Student: A tryptophan sits on a helix at this binding site. What protein does it belong to?

Tutor: An immunity protein 35 domain-containing protein from Streptomyces, or possibly one domain of it. The structures we discuss are computed, and each change in binding reflects a model's assessment of the interface rather than a measurement.

Student: The target sequence is: MSTSEHVDWQTTADALSALPVGARALVWVRRTDGRSREAVGWLLNAVVTAEGVMLLDGSSGVPLSLDPAGVHRLHVIRYR

The starting antibody Fv is: VH: QVQLQQSGPGLVKPSGTLSLTCAVSGASWNVLARWSWVRQSPGRGLEWIGGILYNGSSRYSPSLKSRVTMSVDQPKNQFSLHLTSVTAADTAVYYCARLEFRTSYWGQGTLVTVSS VL: DIQLTQSPSSLSVSVGDRVTITCRASQAISNYFAWYQQKPGKAPKLLLYATDNRASGVPSRFSGSGSGTDFTLTISSLQPEDFATYYCQHTEGSYFFGGGTKVEIK

A model of the two together, with the target as the first chain:
């Protein structure tokens, strides 16, 4: 199990994409509201495939509201 | 199969705005993909303009950052390029692309000419 | 900003030759480094990623190496279909391309 911490989606995407095909991680998206207070975040599953990194939210498998503007931190927790 | 179809005008007046759109088919919605614009002119070879993730997070080439914006229209599976204040130096073939760590997919290219 | 300098800018070679193309970064970078092939009138095609991994369908005659500032693409025995321009690319953060190396048959 390994972890990394990122300040934006761009560096998170780079880190996930470089993992070996078949790797699995949790992505903990910590967010802030408009007053820099912590807001409801996201916990996503990531699976690294040959075609790219799949993100799944557990309900639909479609990450429809991954607003980049409110991101405080992203934690990548590789567990496989 | 991922397919990229470009659209937009091939002629832009100096000082105007270059606007191109790329329609994506065959792509998975759940992939953290980087959708990119790359251009190519005889004097500069391939030049990465910028990339945008499906969620709208973007990164632009530092040399173009002040004139460039990109956007994603998630319902239409489209992403767009806007380059402002164009000059003759912006004349190039413009490609949209999905540039992944292990794969790449490219549109057909659009020649954009900046001319009066 | 990372600048990538490819050399040589062009090569004139024969079928069967070993071809070596180099790319130098202006500062040390990670191994997140790619090579592309582009034939006239076509979009570029990914050959190698992460310095030394072949993309799907790329023949084994293409190989890569390097670290830090110096990266190399090698074609062990050039084939007629390998006429193309080759570009290096840094693929972490920003996605800068090198200036290209045109490989022509003698």

How do they meet?

Tutor: The target offers a helix bearing W9, Q10, D14, S17 and A18, a strand including V53 and L55, and neighbouring loops. Numbering is sequential along each chain. Antibody residues are always marked heavy or light; the rest are the target's. Each design is compared with the reference, the best so far.

Student: Heavy F101, in CDR-H3, rests against S17 and A18. Might heavy F101→K be expected to bind more poorly?

Tutor: No, it should bind better, and it becomes the reference. The lysine keeps those contacts and adds a salt bridge to D14, probably benefiting from a flexible chain that brings positive charge to the acid.

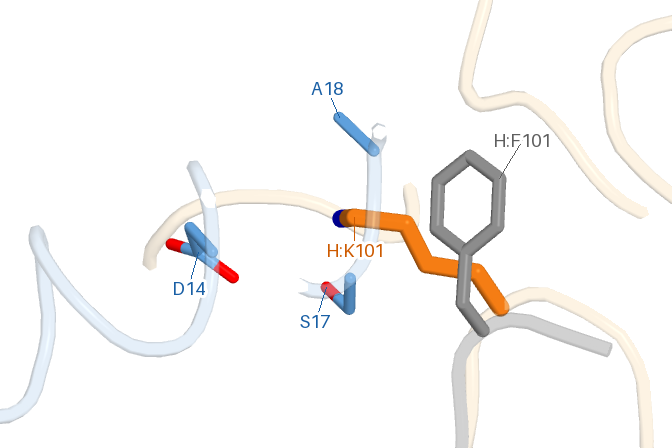
Heavy F101→K beside D14, S17 and A18, with the old side chain gray, the new one orange and target residues blue. Here and below, any dashes link polar atoms that lie close in one sampled model; the text goes by what most predictions agree on, which may be fewer bonds.

Student: Heavy S58, in CDR-H2, only grazes Q10. Is heavy S58→Y predicted to be tolerated?

Tutor: No, the predicted loss of affinity is large, and the model cannot place the antibody reliably. Perhaps the ring is too bulky here, but there are no dependable contacts to show it.

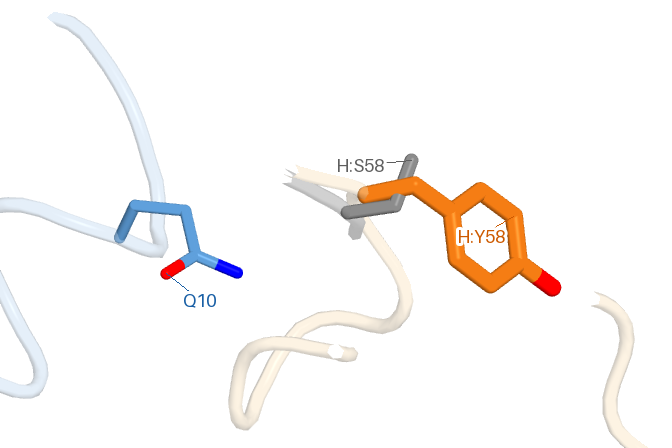
Heavy S58→Y near Q10, laid onto the reference pose.

Student: Would heavy S58→T, at that same light contact with Q10, be considered affinity-maturing?

Tutor: No, predicted affinity stays about flat, so we keep serine. Threonine also just brushes Q10, suggesting room for an extra methyl but little use for it.

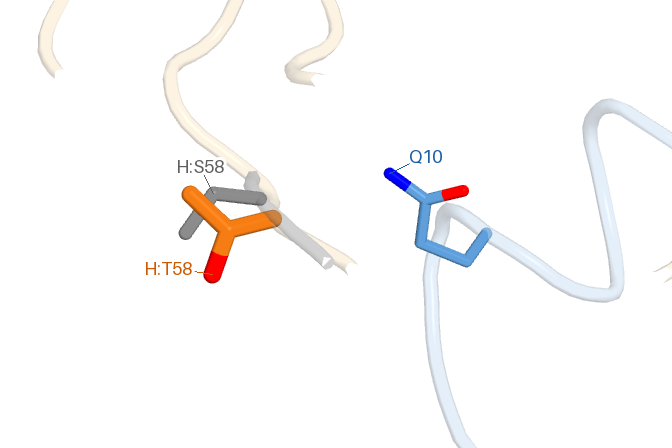
Heavy S58→T near Q10.

Student: Take heavy L32→I, heavy S57→G and light Y95→G together. The leucine packs against W9, A13, V53 and L55. The serine touches P68 and hydrogen-bonds to Q10 through its backbone, while the tyrosine bonds to D14. Should binding be poorer?

Tutor: Yes, far poorer binding is expected, with no trustworthy pose. Reshaping a hydrophobic contact and removing side chains could each hurt, but we cannot separate their effects.

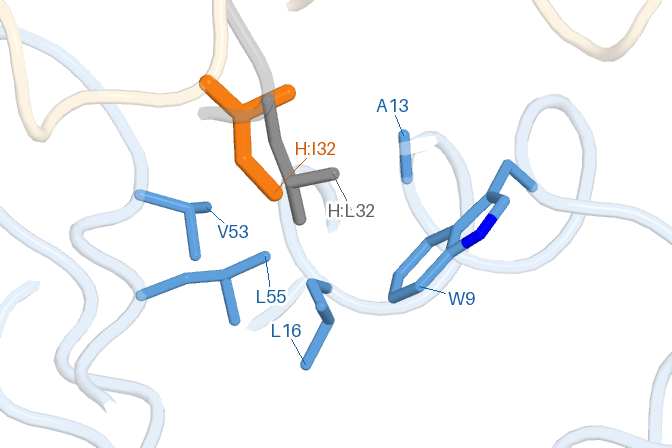
Heavy L32→I among W9, A13, L16, V53 and L55.

Student: Is heavy S57→F tolerated by itself, where serine meets Q10 and P68?

Tutor: No, predicted affinity falls sharply, and the placement is again uncertain. Serine may suit this spot in size and polarity, though that is only an inference.

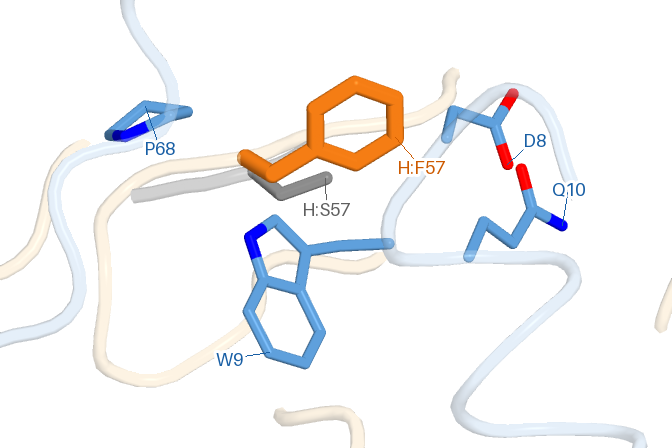
Heavy S57→F near D8, W9, Q10 and P68.

Student: Consider heavy N55→G, heavy K101→R and light Y32→R. The asparagine touches L66 and bonds to its backbone, the tyrosine does likewise with A18, and the lysine pairs with D14. Would this mature affinity?

Tutor: No, it is predicted to erode it. Heavy G55 and light R32 make only glancing contact, and heavy R101 keeps S17 and A18 without the salt bridge. Positive charge alone apparently does not secure that pairing, though any of these mutations could be responsible.

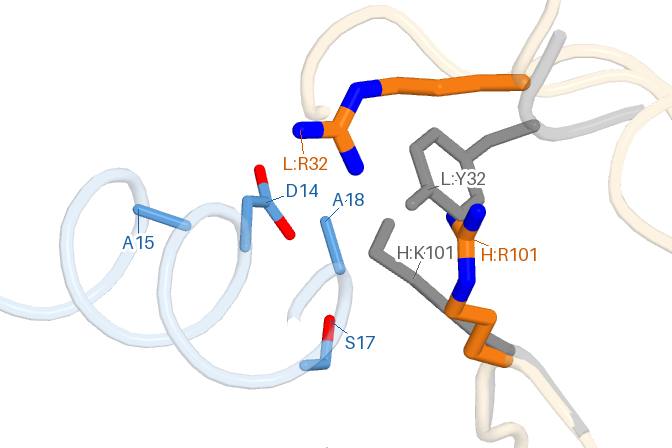
Heavy K101→R and light Y32→R near D14, A15, S17 and A18.

Student: Might heavy K101→H, replacing the lysine that contacts D14, S17 and A18, bind more poorly?

Tutor: Yes, poorer binding is expected. Histidine bonds to the S17 backbone but loses D14. Being shorter and mostly uncharged, it probably cannot replace lysine's pairing.

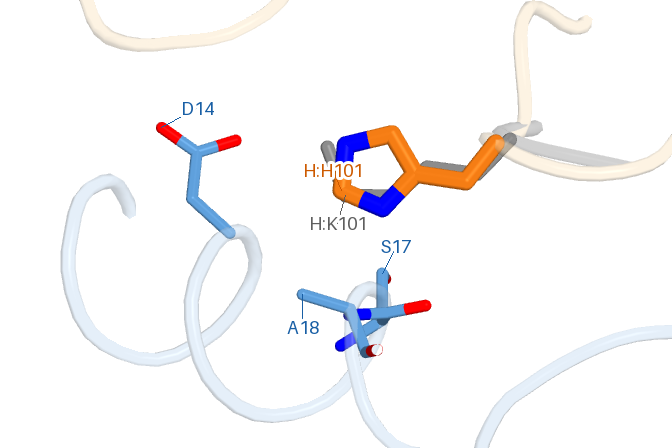
Heavy K101→H beside D14, S17 and A18.

Student: Heavy N55, in CDR-H2, lies against L66 and bonds to its backbone. Is heavy N55→L tolerated?

Tutor: No, much of the predicted affinity is lost. Leucine still touches L66 but cannot make the side-chain hydrogen bond, and heavy V31 loses P63 and L64. In this setting, leucine's packing seems a poor substitute.

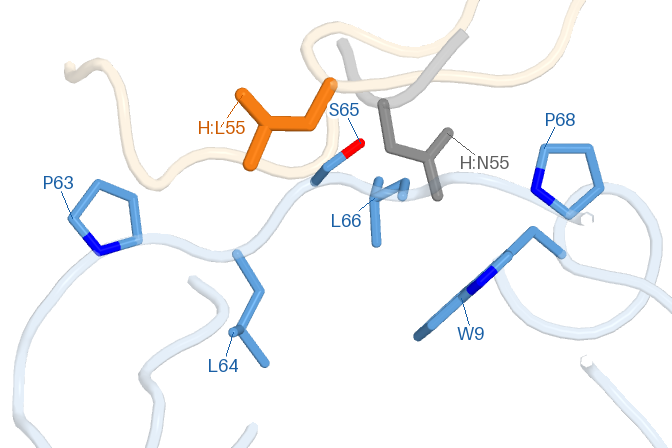
Heavy N55→L near W9, P63, L64, S65, L66 and P68.

Student: What about heavy N30→T, heavy R98→N and light G93→S? Heavy N30 touches M54, heavy R98 bonds to the E51 backbone, and light G93 uses its backbone to bond to D14. Would affinity mature?

Tutor: No, the prediction is far worse. Heavy T30 gains a bond to the V53 backbone and light S93 keeps D14, but heavy N98 has no stable contact. Heavy Y105 also loses E51, and heavy K101 its salt bridge. Releasing E51 may matter, although no design isolates it.

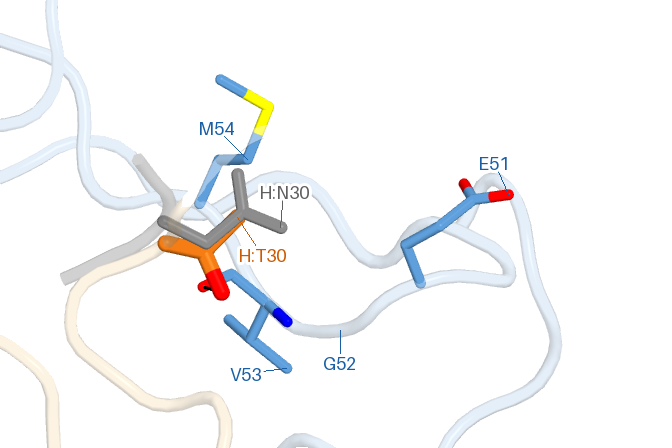
Heavy N30→T near E51, G52, V53 and M54.

Student: Heavy R102, in CDR-H3, touches V21 and bonds to the backbones of S17 and L19. Might heavy R102→P weaken binding?

Tutor: Yes, weaker binding is expected. Proline contacts V21 and A50 but has no hydrogen-bond donor, and the heavy K101 salt bridge disappears too. Arginine probably suits the backbone carbonyls where the helix ends.

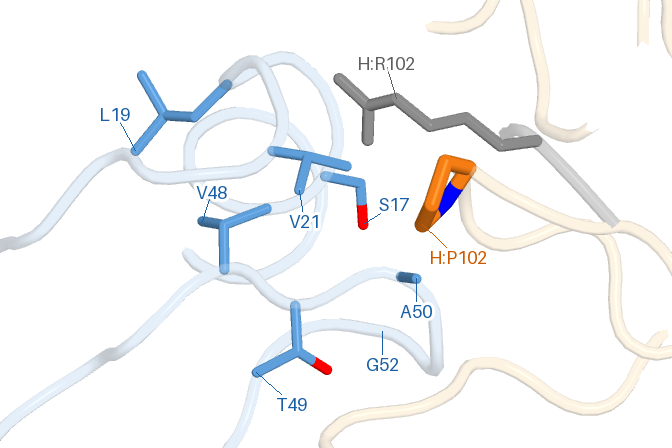
Heavy R102→P near S17, L19, V21 and A50.

Student: Is the combination of heavy N30→L, K101→N and R102→Y tolerated? The old residues meet M54, D14 and the S17 and L19 backbones, respectively.

Tutor: No, predicted affinity drops. Heavy L30 keeps M54, but heavy N101 only skims S17 and A18, and heavy Y102 merely rests on S17. Light Y95 also loses D14. The missing polar contacts are a plausible cause, with no single mutation to blame.

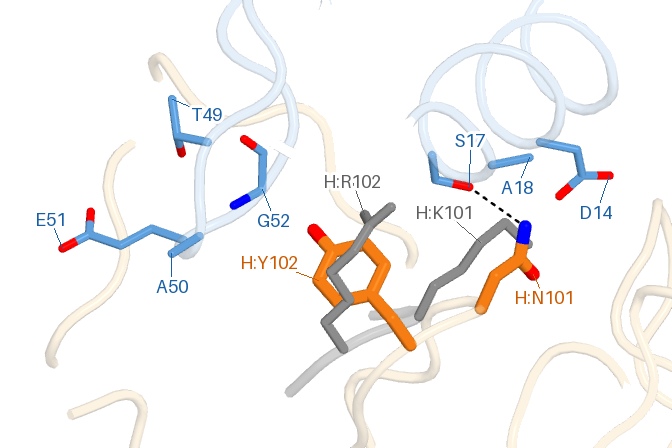
Heavy R102→Y and K101→N near D14, S17, A18 and E51.

Student: Heavy R34, in CDR-H1, forms a salt bridge with D14. Would heavy R34→W be affinity-maturing?

Tutor: Yes, predicted affinity improves, making this the reference, with heavy K101 retained. Tryptophan packs against Q10, and heavy L32 regains a backbone hydrogen bond with V53. With other residues available to meet D14, a broad ring against the helix may be worth more than this charge.

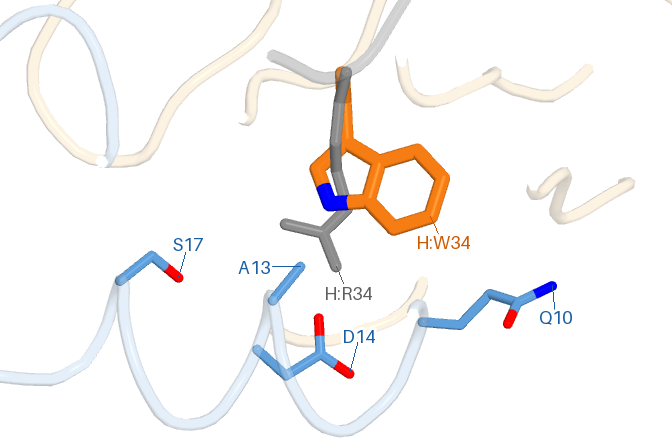
Heavy R34→W beside Q10, A13, D14 and S17.

Student: Now take heavy W29→I, N55→I and E100→G. Heavy W29 grazes P63 and heavy E100 grazes S17, while heavy N55 touches W9, L66 and P68 and bonds to the L66 backbone. Might this bind more poorly?

Tutor: No, it should bind better, and all three mutations enter the reference. Heavy I55 packs against W9 and L66, while heavy I29 and G100 make no lasting contact. Heavy Y54 now meets V62 and bonds to the P63 backbone, and framework residue heavy Q74 bonds to the L64 backbone.

The loops may settle differently, but no mutation can take sole credit. Evidently the asparagine's bond is dispensable here. Isoleucine's contrast with leucine could reflect its shape or the changed surroundings.

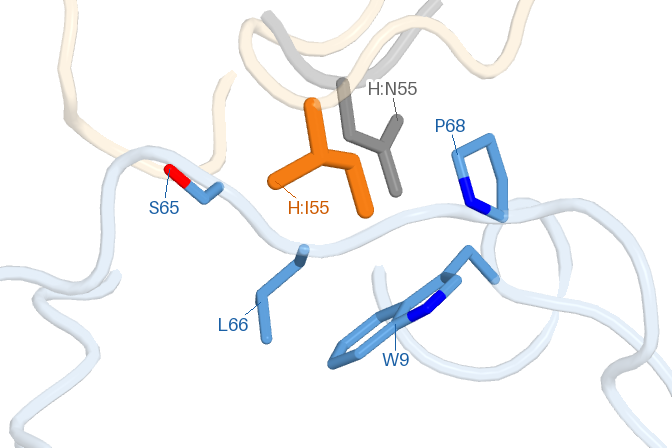
Heavy N55→I near W9, S65, L66 and P68.

Student: Heavy T103, in CDR-H3, just brushes A50. Is heavy T103→N tolerated?

Tutor: Yes, with predicted affinity about unchanged, so threonine stays. Asparagine adds a bond to the A50 backbone, which may do little more than replace one to water.

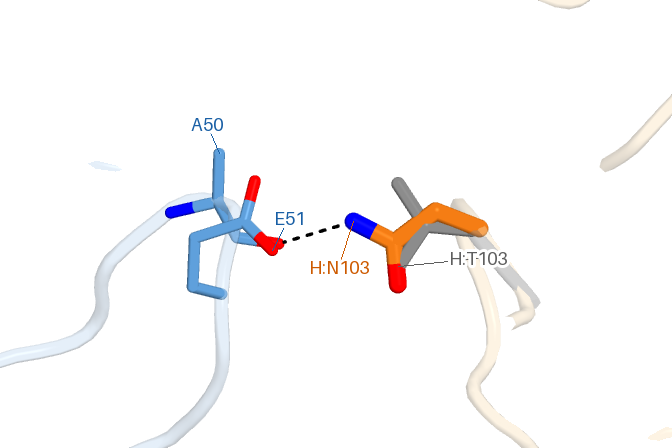
Heavy T103→N near A50 and E51.

Student: Suppose heavy T103→N, at that marginal A50 contact, comes with heavy W34→S and K101→F. In this reference, the tryptophan touches Q10 and bonds to D14, and the lysine lies against S17 and A18. Would affinity mature?

Tutor: No, it is expected to erode. Heavy F101 keeps S17 and A18, but heavy S34 and N103 hold no steady contact, and heavy Y54 loses V62 and P63. Since heavy T103→N alone is neutral, the other mutations are the likelier causes.

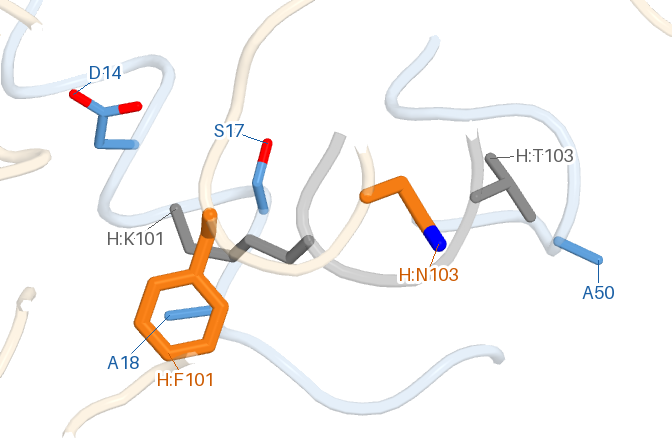
Heavy K101→F and T103→N near D14, S17, A18 and A50.

Student: Which design is best overall?

Tutor: The one carrying heavy W29→I, R34→W, N55→I, E100→G and F101→K. It is predicted to bind far better than the start, with a confidently modelled interface.

Its sequence is: VH: QVQLQQSGPGLVKPSGTLSLTCAVSGASINVLAWWSWVRQSPGRGLEWIGGILYIGSSRYSPSLKSRVTMSVDQPKNQFSLHLTSVTAADTAVYYCARLGKRTSYWGQGTLVTVSS VL: DIQLTQSPSSLSVSVGDRVTITCRASQAISNYFAWYQQKPGKAPKLLLYATDNRASGVPSRFSGSGSGTDFTLTISSLQPEDFATYYCQHTEGSYFFGGGTKVEIK

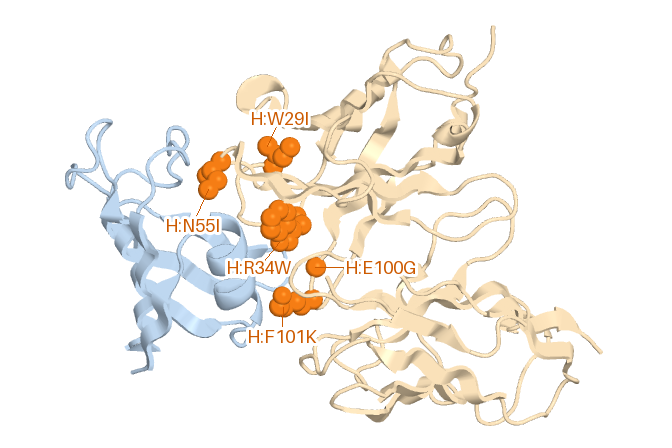
The final complex, with the target pale blue, the antibody pale orange and side chains that differ from the start as orange spheres.

Student: What does this target want from a binder?

Tutor: The predictions favor hydrophobic cover around W9, V53, L55 and L66, supplied by heavy L32, L53 and I55, and a tryptophan at heavy 34 against Q10. Heavy Y54 and Q74 add hydrogen bonds along the P63–L64 backbone.

They also favor polar partners for the acids: heavy W34, heavy R59 and the light G93 backbone for D14, and heavy R98 and Y105 for E51. At the helix end, heavy R102 supplies donors to the S17 and L19 backbones, and light Y32 meets A18. Lysine is preferred at heavy 101, although its early salt bridge is absent from the final model.

They disfavor aromatic rings at heavy 57 and 58, histidine at heavy 101, proline at heavy 102, and leucine at heavy 55 in the setting tried. An extra hydrogen bond at the rim, as with heavy N103, need not improve predicted affinity.